Interviewer: The starting design is a 71-residue minibinder against a nucleotide diphospho-sugar-binding domain-containing protein from the Bacillus subtilis group.

Target: PTFAMNEEFLKEMMGTYMRGSFEDSPHYESYKQLAETLNTDFQAGIKKPFDVFSSEGDLTIVFTSREFQPMAEQFGDQYVFVGPSITERAGNNDFPFEQIDNENVLFISMGTIFNNQKQFFNQCLEVCKDFDGKIVLSIGKNIKANELNDIPENFIVRPYVPQLEILKRASLFVTHGGMNSTSEGLYFETPLVVIPMGADQFAVGNQVEKIGAGKVLKKEQLSESLLKETIQEVMNNPVYAEKAKDIGQSLKAAGGSKKAADSILEVVKHKTQSANA

Starting design: SSYFEENREYFEGILKELVKRAKEKFPDMDEESQKLLGEVEDALAKGTISPDSFIKIFIVLIKGELRKLRR

Predicted starting complex, target first:
């Protein structure tokens, strides 16, 4: 799951995503028998084999920081916030970084599929043509650049771009609010304009706005004037960048896979020691 | 694509740390644990880990802790 949520909300939103994968393992029966032995012979109190990736288990590992987590105070010690997966990709050296180095950079990437993509991209061209800096616009595979209106000279338009490297240079990131892209933007301390298109993007965008690292634009209210005003507000008010920095630092400091492993080992040790008492 | 596949590299990192810790904490593993750990290491090296890899490492960890209790 994107965020930790209380058990009631999770049952309505989530379904059985990770537990089924473990239950398909040929070793799952051995695991169940070992847990039963611990419960029977050592009174360990294991209700199910370790559900380390399930909100209903003894340990829930959450791929964000407590600082970005909505209602974090409601999630006790069984919830371990380890930060997002930010993985350096093999270099794509086709991108003309010399055109954006030492520039004020606005990055626009909206994921892969949504209605009226051409209209949205043309709105971006019109709104940002007078931006004092460079625009990196990722348009995906469904629209070719020559299908758009005339591309202003301050734009770099590509189907795909090296997003992490661009985010290291970006002053603002316009995104659909996918959890991965949002986490990447905040990790590199970039304030956001979030335009949710569906799924968990609304919850992600709402949290970005609540923590003050960006603004949400509803697609139903989207217009050239509102997009322009929102970009200007987030770009020109330093509070957004300050909050994005705070959250980015929390994501970097969350502990990653080492903290996840430490937490798993502590649960195993605790359950085994309880059996001994 | 599943949640596991979308986050494969993160799960690989966790699994690598768990393998490292298992070796450090339980140097005198039984034969079954040694075999399971070897299979996890092989899957990591080949980039073929799966949820089954986690079941294997959990068995190793639980058996390791149980052996400590018997001493």
């Amino acid at each position: 799951p994107t965020f930790a949520m209380n058990e009631e909300f999770l049952k309505e939103m989530m379904g059985t995503y990770m537990r089924g994968s473990f239950e398909d393992s040929p070793h799952y029966e051995s695991y169940k028998q070992l847990a039963e032995t611990l419960n029977t012979d050592f009174q360990a109190g294991i209700k199910k084999p370790f559900d380390v990736f399930s909100s209903e288990g003894d340990l829930t590992i959450v791929f964000t920081s407590r600082e970005f987590q909505p209602m974090a105070e409601q999630f006790g010690d069984q919830y371990v916030f380890v930060g997002p997966s930010i993985t350096e990709r093999a270099g794509n050296n086709d991108f003309p970084f010399e055109q954006i180095d030492n520039e004020n950079v606005l990055f626009i990437s909206m994921g892969t599929i949504f209605n009226n993509q051409k209209q949205f991209f043309n709105q971006c061209l019109e709104v940002c043509k007078d931006f004092d800096g460079k625009i990196v616009l990722s348009i995906g595979k469904n629209i070719k650049a020559n299908e758009l209106n005339d591309i202003p000279e301050n734009f770099i338009v590509r189907p795909y771009v090296p997003q992490l490297e661009i985010l290291k240079r970006a002053s603002l990131f316009v995104t659909h609010g996918g959890m991965n892209s949002t986490s990447e933007g905040l990790y590199f301390e970039t304030p956001l304009v979030v335009i949710p298109m569906g799924a968990d993007q609304f919850a992600v965008g709402n949290q970005v706005e609540k923590i003050g690292a960006g603004k949400v634009l509803k697609k139903e209210q989207l217009s050239e004037s509102l997009l322009k005003e929102t970009i200007q507000e987030v770009m020109n008010n330093p509070v957004y960048a300050e909050k994005a920095k705070d959250i980015g630092q929390s994501l970097k400091a969350a502990g990653g896979s080492k903290k996840a492993a430490d937490s798993i080992l502590e649960v195993v040790k605790h359950k085994t020691q309880s059996a001994n008492a | 694509s599943s949640y596991f596949e979308e986050n494969r590299e993160y799960f690989e990192g966790i699994l690598k740390e768990l393998v490292k810790r298992a070796k450090e904490k339980f140097p005198d593993m039984d034969e079954e644990s040694q075999k399971l750990l070897g299979e996890v290491e092989d899957a990591l090296a080949k980039g073929t880990i799966s949820p089954d890899s986690f079941i294997k490492i959990f068995i190793v960890l639980i058996k390791g802790e149980l052996r400590k209790l018997r001493r």

How does it sit?

Designer: Two helices form the interface. The first lays Tyr10, Phe11, Ile14 and Leu18 across the target's Phe63 and its helix around Ala261. The third sets Phe54, Ile55, Phe58 and Ile62 against an aromatic patch including target Phe22, Tyr31 and Phe53. All structures and outcomes here are computed predictions, not measurements.

Interviewer: What do Y3L and R21D do?

Designer: They are predicted to impair binding. Binder Tyr3 rests on target Pro1 and Met18, and Arg21 forms a salt bridge with target Asp262. An aspartate could repel that partner, but the mutant has no reliable placement, and neither edit can be blamed alone.

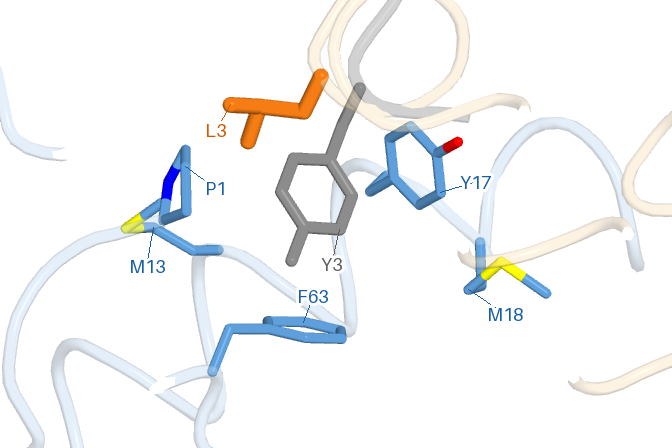
Y3L near target Pro1 and Met18, with the old side chain gray, the new one orange and target residues blue. Dashes in these pictures mark polar contacts in a single prediction; some don't hold up in repeat predictions, and the text doesn't count them.

Interviewer: And Y10I with E65L?

Designer: That mutant is inferior by the score. Binder Tyr10 lies against target Phe63, Pro84 and Ser85, and Glu65 against target Lys269 and Thr272. Losing a ring or a charge may matter, but the new contacts are too uncertain to tell.

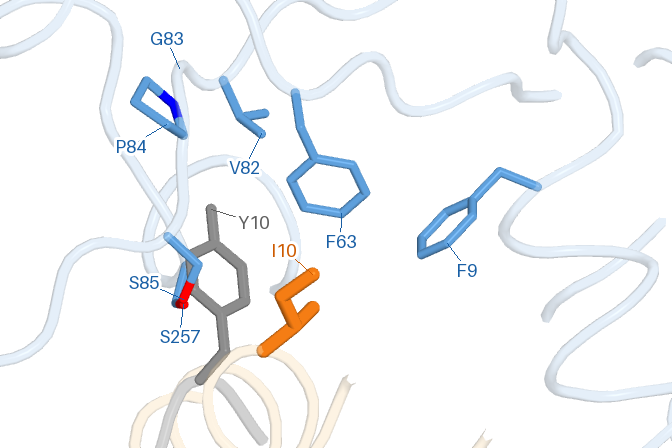
Y10I beside target Phe63, Pro84 and Ser85.

Interviewer: What about I14Y alone?

Designer: It is predicted to impair binding. Binder Ile14 fits against the target's small Ser257 and Ala260, while the mutant finds no convincing position. Tyrosine is probably too bulky so close to that helix.

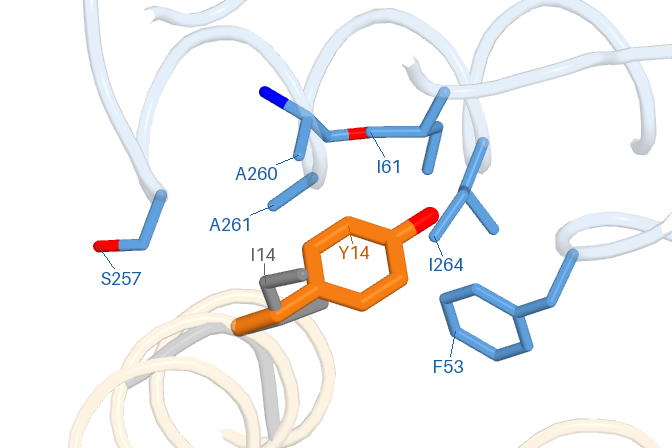
I14Y laid onto the earlier design's pose, near target Ser257 and Ala260.

Interviewer: How do Y10N, V19T and D52E fare?

Designer: Together they are inferior by the score, so the start remains the running best. Besides losing the Tyr10 ring, the binder changes Val19, which has no steady target contact, and lengthens Asp52, which hydrogen-bonds to target Ser25. No dependable complex emerges, and the cause stays open.

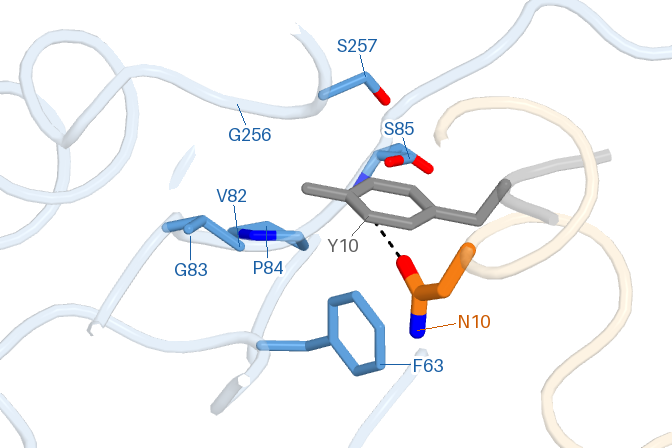
Y10N among target Phe63, Pro84 and Ser85.

Interviewer: What happens with L61V and L69V?

Designer: They are predicted to improve binding, and both enter the running best. Binder Val61 keeps leucine's contacts with target Leu265 and Val268, while position 69 trades target Thr272 and Asn276 for Phe42. That nonpolar partner may suit it better, though the edits aren't separated. Binder Tyr10 also gains a hydrogen bond to target Asn180.

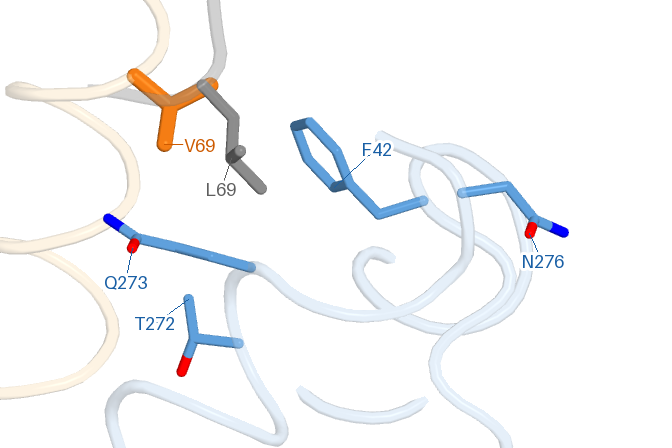
L69V with target Phe42, Thr272 and Asn276.

Interviewer: And E32D, F58Y and I59Y?

Designer: Predicted binding is about the same, and they aren't kept. Binder position 58 moves from target Tyr31 and Phe50 to Val268, and 59 from Leu34 to Leu38, while 32 loses a faint touch on Ser30. A new hydrogen bond from binder Arg70 to target Asn276 may help offset the losses.

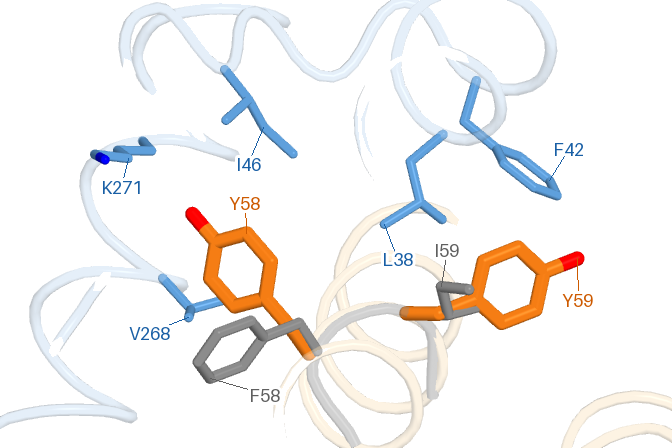
F58Y and I59Y near target Leu38 and Val268, with the old binder laid onto the new pose.

Interviewer: What of L36I with E65Y?

Designer: The mutant is level by the score, so the running best stands. Binder Ile36 meets target His27 more fully, and Tyr65 keeps glutamate's contacts with target Lys269 and Thr272. Position 65 apparently can do without a negative charge here.

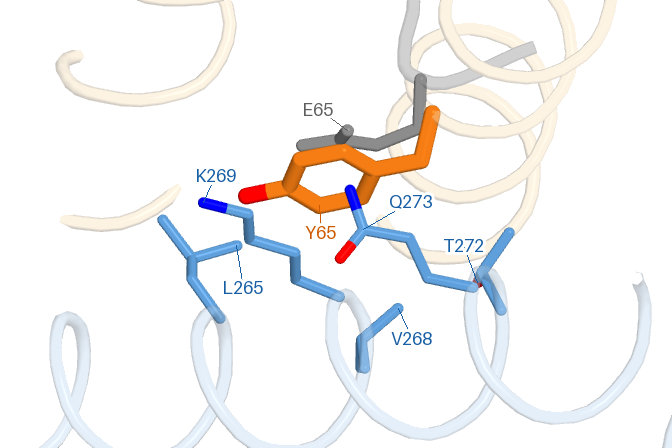
E65Y beside target Lys269 and Thr272.

Interviewer: How about I14N, L18Y and D52P?

Designer: They are predicted to impair binding severely. Binder Ile14 and Leu18 cover a largely nonpolar surface including target Phe63, Ala260, Ile264 and Leu265. Asparagine adds polarity there, tyrosine adds bulk, and proline cannot make Asp52's hydrogen bond to target Ser25. Any could contribute, as the mutant cannot be placed reliably.

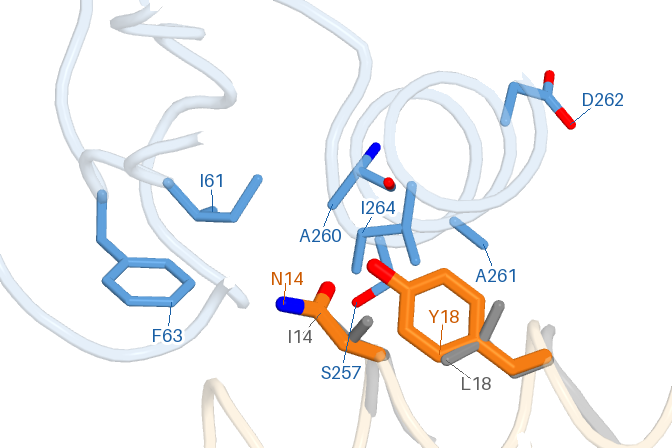
I14N and L18Y laid onto the earlier design's pose, near target Phe63, Ala260 and Ile264.

Interviewer: And F11I, I59V and E65D?

Designer: This mutant is inferior by the score. Binder position 11 loses target Phe53, and Asp65 leaves target Lys269 and only grazes Thr272. Binder Val59 keeps target Leu34 and adds Tyr31, so lost reach at the other two positions seems the likelier explanation.

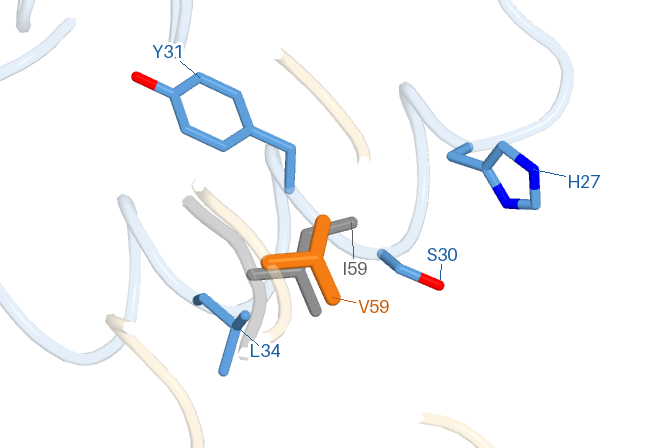
I59V next to target Tyr31 and Leu34.

Interviewer: What does N7H do?

Designer: It is predicted to impair binding. Binder Asn7 only brushes target Pro1 and Thr2, and histidine has no steady partner. The harm may be indirect: binder Tyr10 switches its hydrogen bond from target Asn180 to the Gly83 backbone, while binder Phe54 and Ile55 lose target Phe53 and Tyr31, respectively.

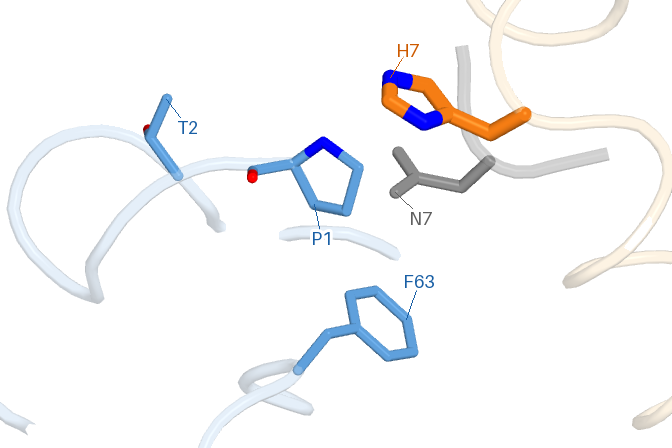
N7H near target Pro1, Thr2 and Phe63.

Interviewer: And Y10F?

Designer: It is far inferior by the score. Without its hydroxyl, the binder's ring loses the hydrogen bond to target Asn180 and shifts from Pro84 and Ser85 toward Ile61, Val82, Gly256 and Ser257. This suggests the site favors a side chain that can hydrogen-bond.

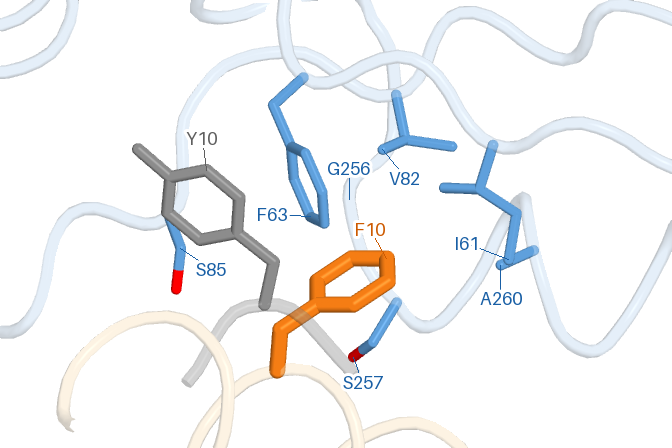
Y10F among target Ile61, Phe63, Val82 and Ser257.

Interviewer: What about Y10N by itself?

Designer: It is predicted to improve binding greatly, and joins the running best. Binder Asn10 still touches target Phe63 and now hydrogen-bonds to the Ser85 backbone, so a compact amide seems to suit this loop. The earlier mutant containing it may have suffered from its other edits or its different background.

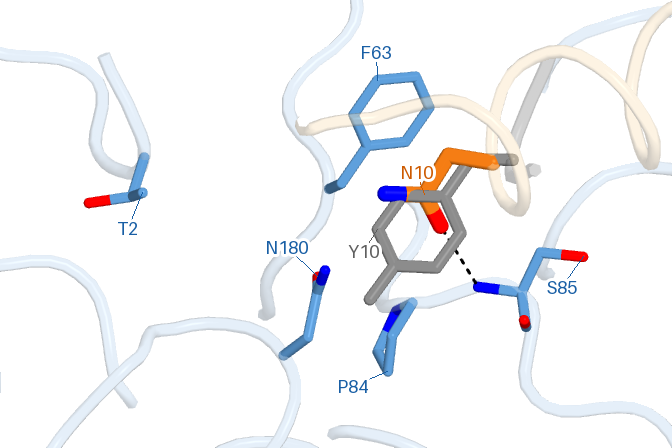
Y10N with target Phe63, Ser85 and Asn180.

Interviewer: How do Y3F and I55M fare?

Designer: The pair is inferior by the score. Binder Phe3 keeps target Pro1 but loses Met14 and Tyr17. Binder Ile55 sits against target Phe22, His27 and Tyr31, whereas methionine here holds no steady contact. Both helices lose packing, so neither edit can be singled out.

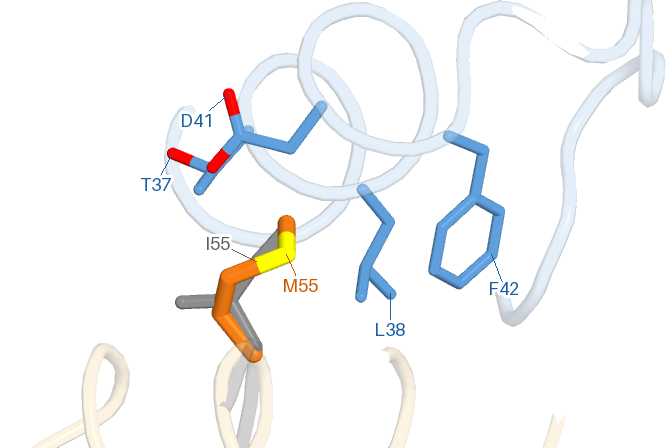
I55M with target Thr37, Leu38 and Phe42, the old binder laid onto the new pose.

Interviewer: And I55Q?

Designer: Predicted binding is essentially unchanged, and the edit isn't kept. Binder Gln55 meets target Tyr17 instead of Phe22, His27 and Tyr31, and binder Phe58 loses aromatic partners too. Binder Ile14 gains a backbone hydrogen bond to target Ser257, but the contacts don't readily explain the tie.

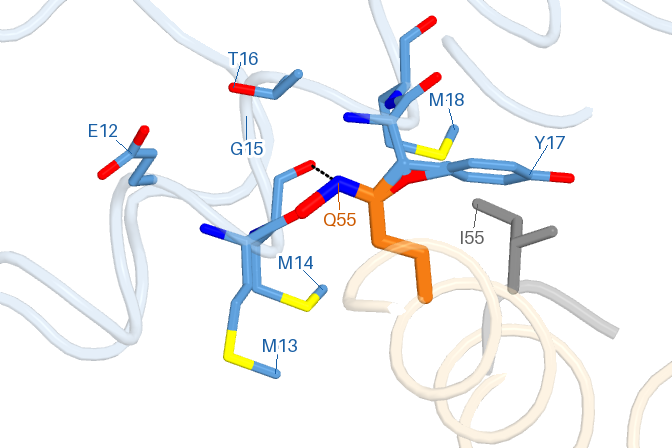
I55Q near target Met14, Tyr17 and Met18.

Interviewer: What comes of I55M, I62L and V69L?

Designer: That mutant is superior by the score and becomes the running best. This time binder Met55 keeps isoleucine's partners and adds target Ser25 and Pro49. Binder Leu62 holds target Tyr31, Leu34 and Leu38 while exchanging Val52 and Phe53 for Ile46, and Leu69 stays on target Phe42. Together they may fill this surface better, but no single edit earns the credit.

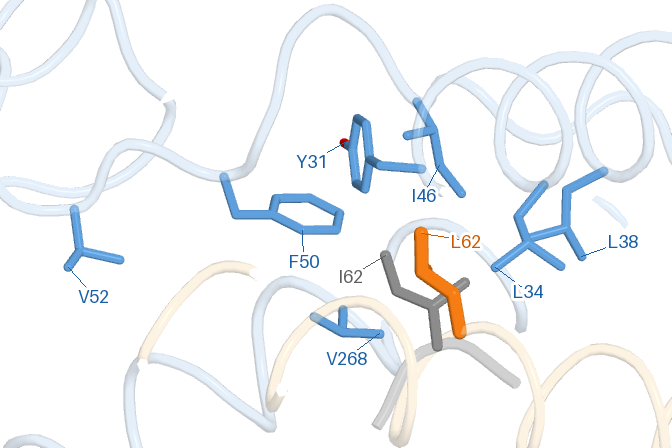
I62L among target Tyr31, Leu34, Leu38 and Ile46.

Interviewer: And Y3V?

Designer: It is predicted to impair binding. Binder Tyr3 spans target Met14 and Tyr17, while valine touches only Met14, probably because it is too short to reach both.

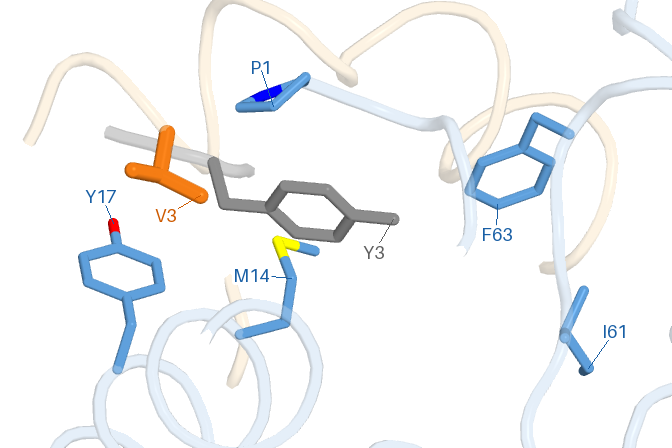
Y3V beside target Met14 and Tyr17.

Interviewer: Which design is best overall?

Designer: The one carrying Y10N, I55M, L61V and I62L, with position 69 back to leucine. It is far superior to the start by the score, and its interface is confidently predicted.

Final design: SSYFEENRENFEGILKELVKRAKEKFPDMDEESQKLLGEVEDALAKGTISPDSFMKIFIVVLKGELRKLRR

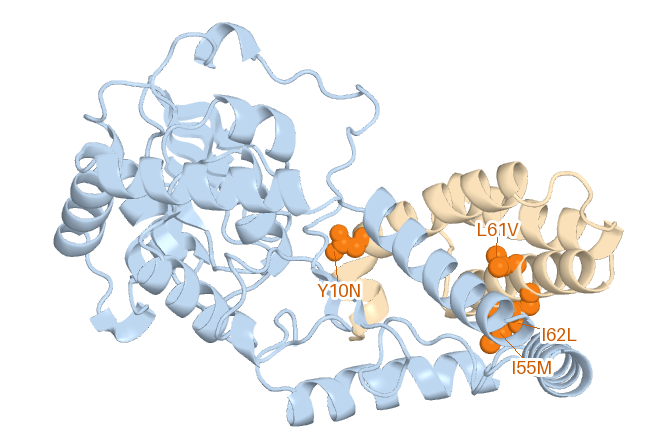
The whole final complex, with the target pale blue, the binder pale orange and side chains that differ from the start as orange spheres.

Interviewer: So what does this target want from a binder?

Designer: The predictions favor two hydrophobic helical faces with a few polar anchors. On the binder's first helix, the clearest preference is Asn10, bonding to the target's Ser85 backbone. Around it, they favor tyrosine at 3 to reach target Tyr17, phenylalanine at 11 against target Phe53, and aliphatic side chains at 14 and 18.

On the third helix, they favor Phe54, Met55, Phe58 and Leu62 over the target's aromatic patch, Val61 against target Leu265, and Leu66 and Leu69 on target Phe42. The best design also keeps binder Arg21 paired with target Asp262 and binder Asp52 with target Ser25, though no mutant isolates either.

They disfavor tyrosine at 14, phenylalanine at 10, histidine at 7 and valine at 3. They also argue against discarding an edit because a combination fares poorly, since Y10N and I55M each appear in an inferior mutant and in the best design.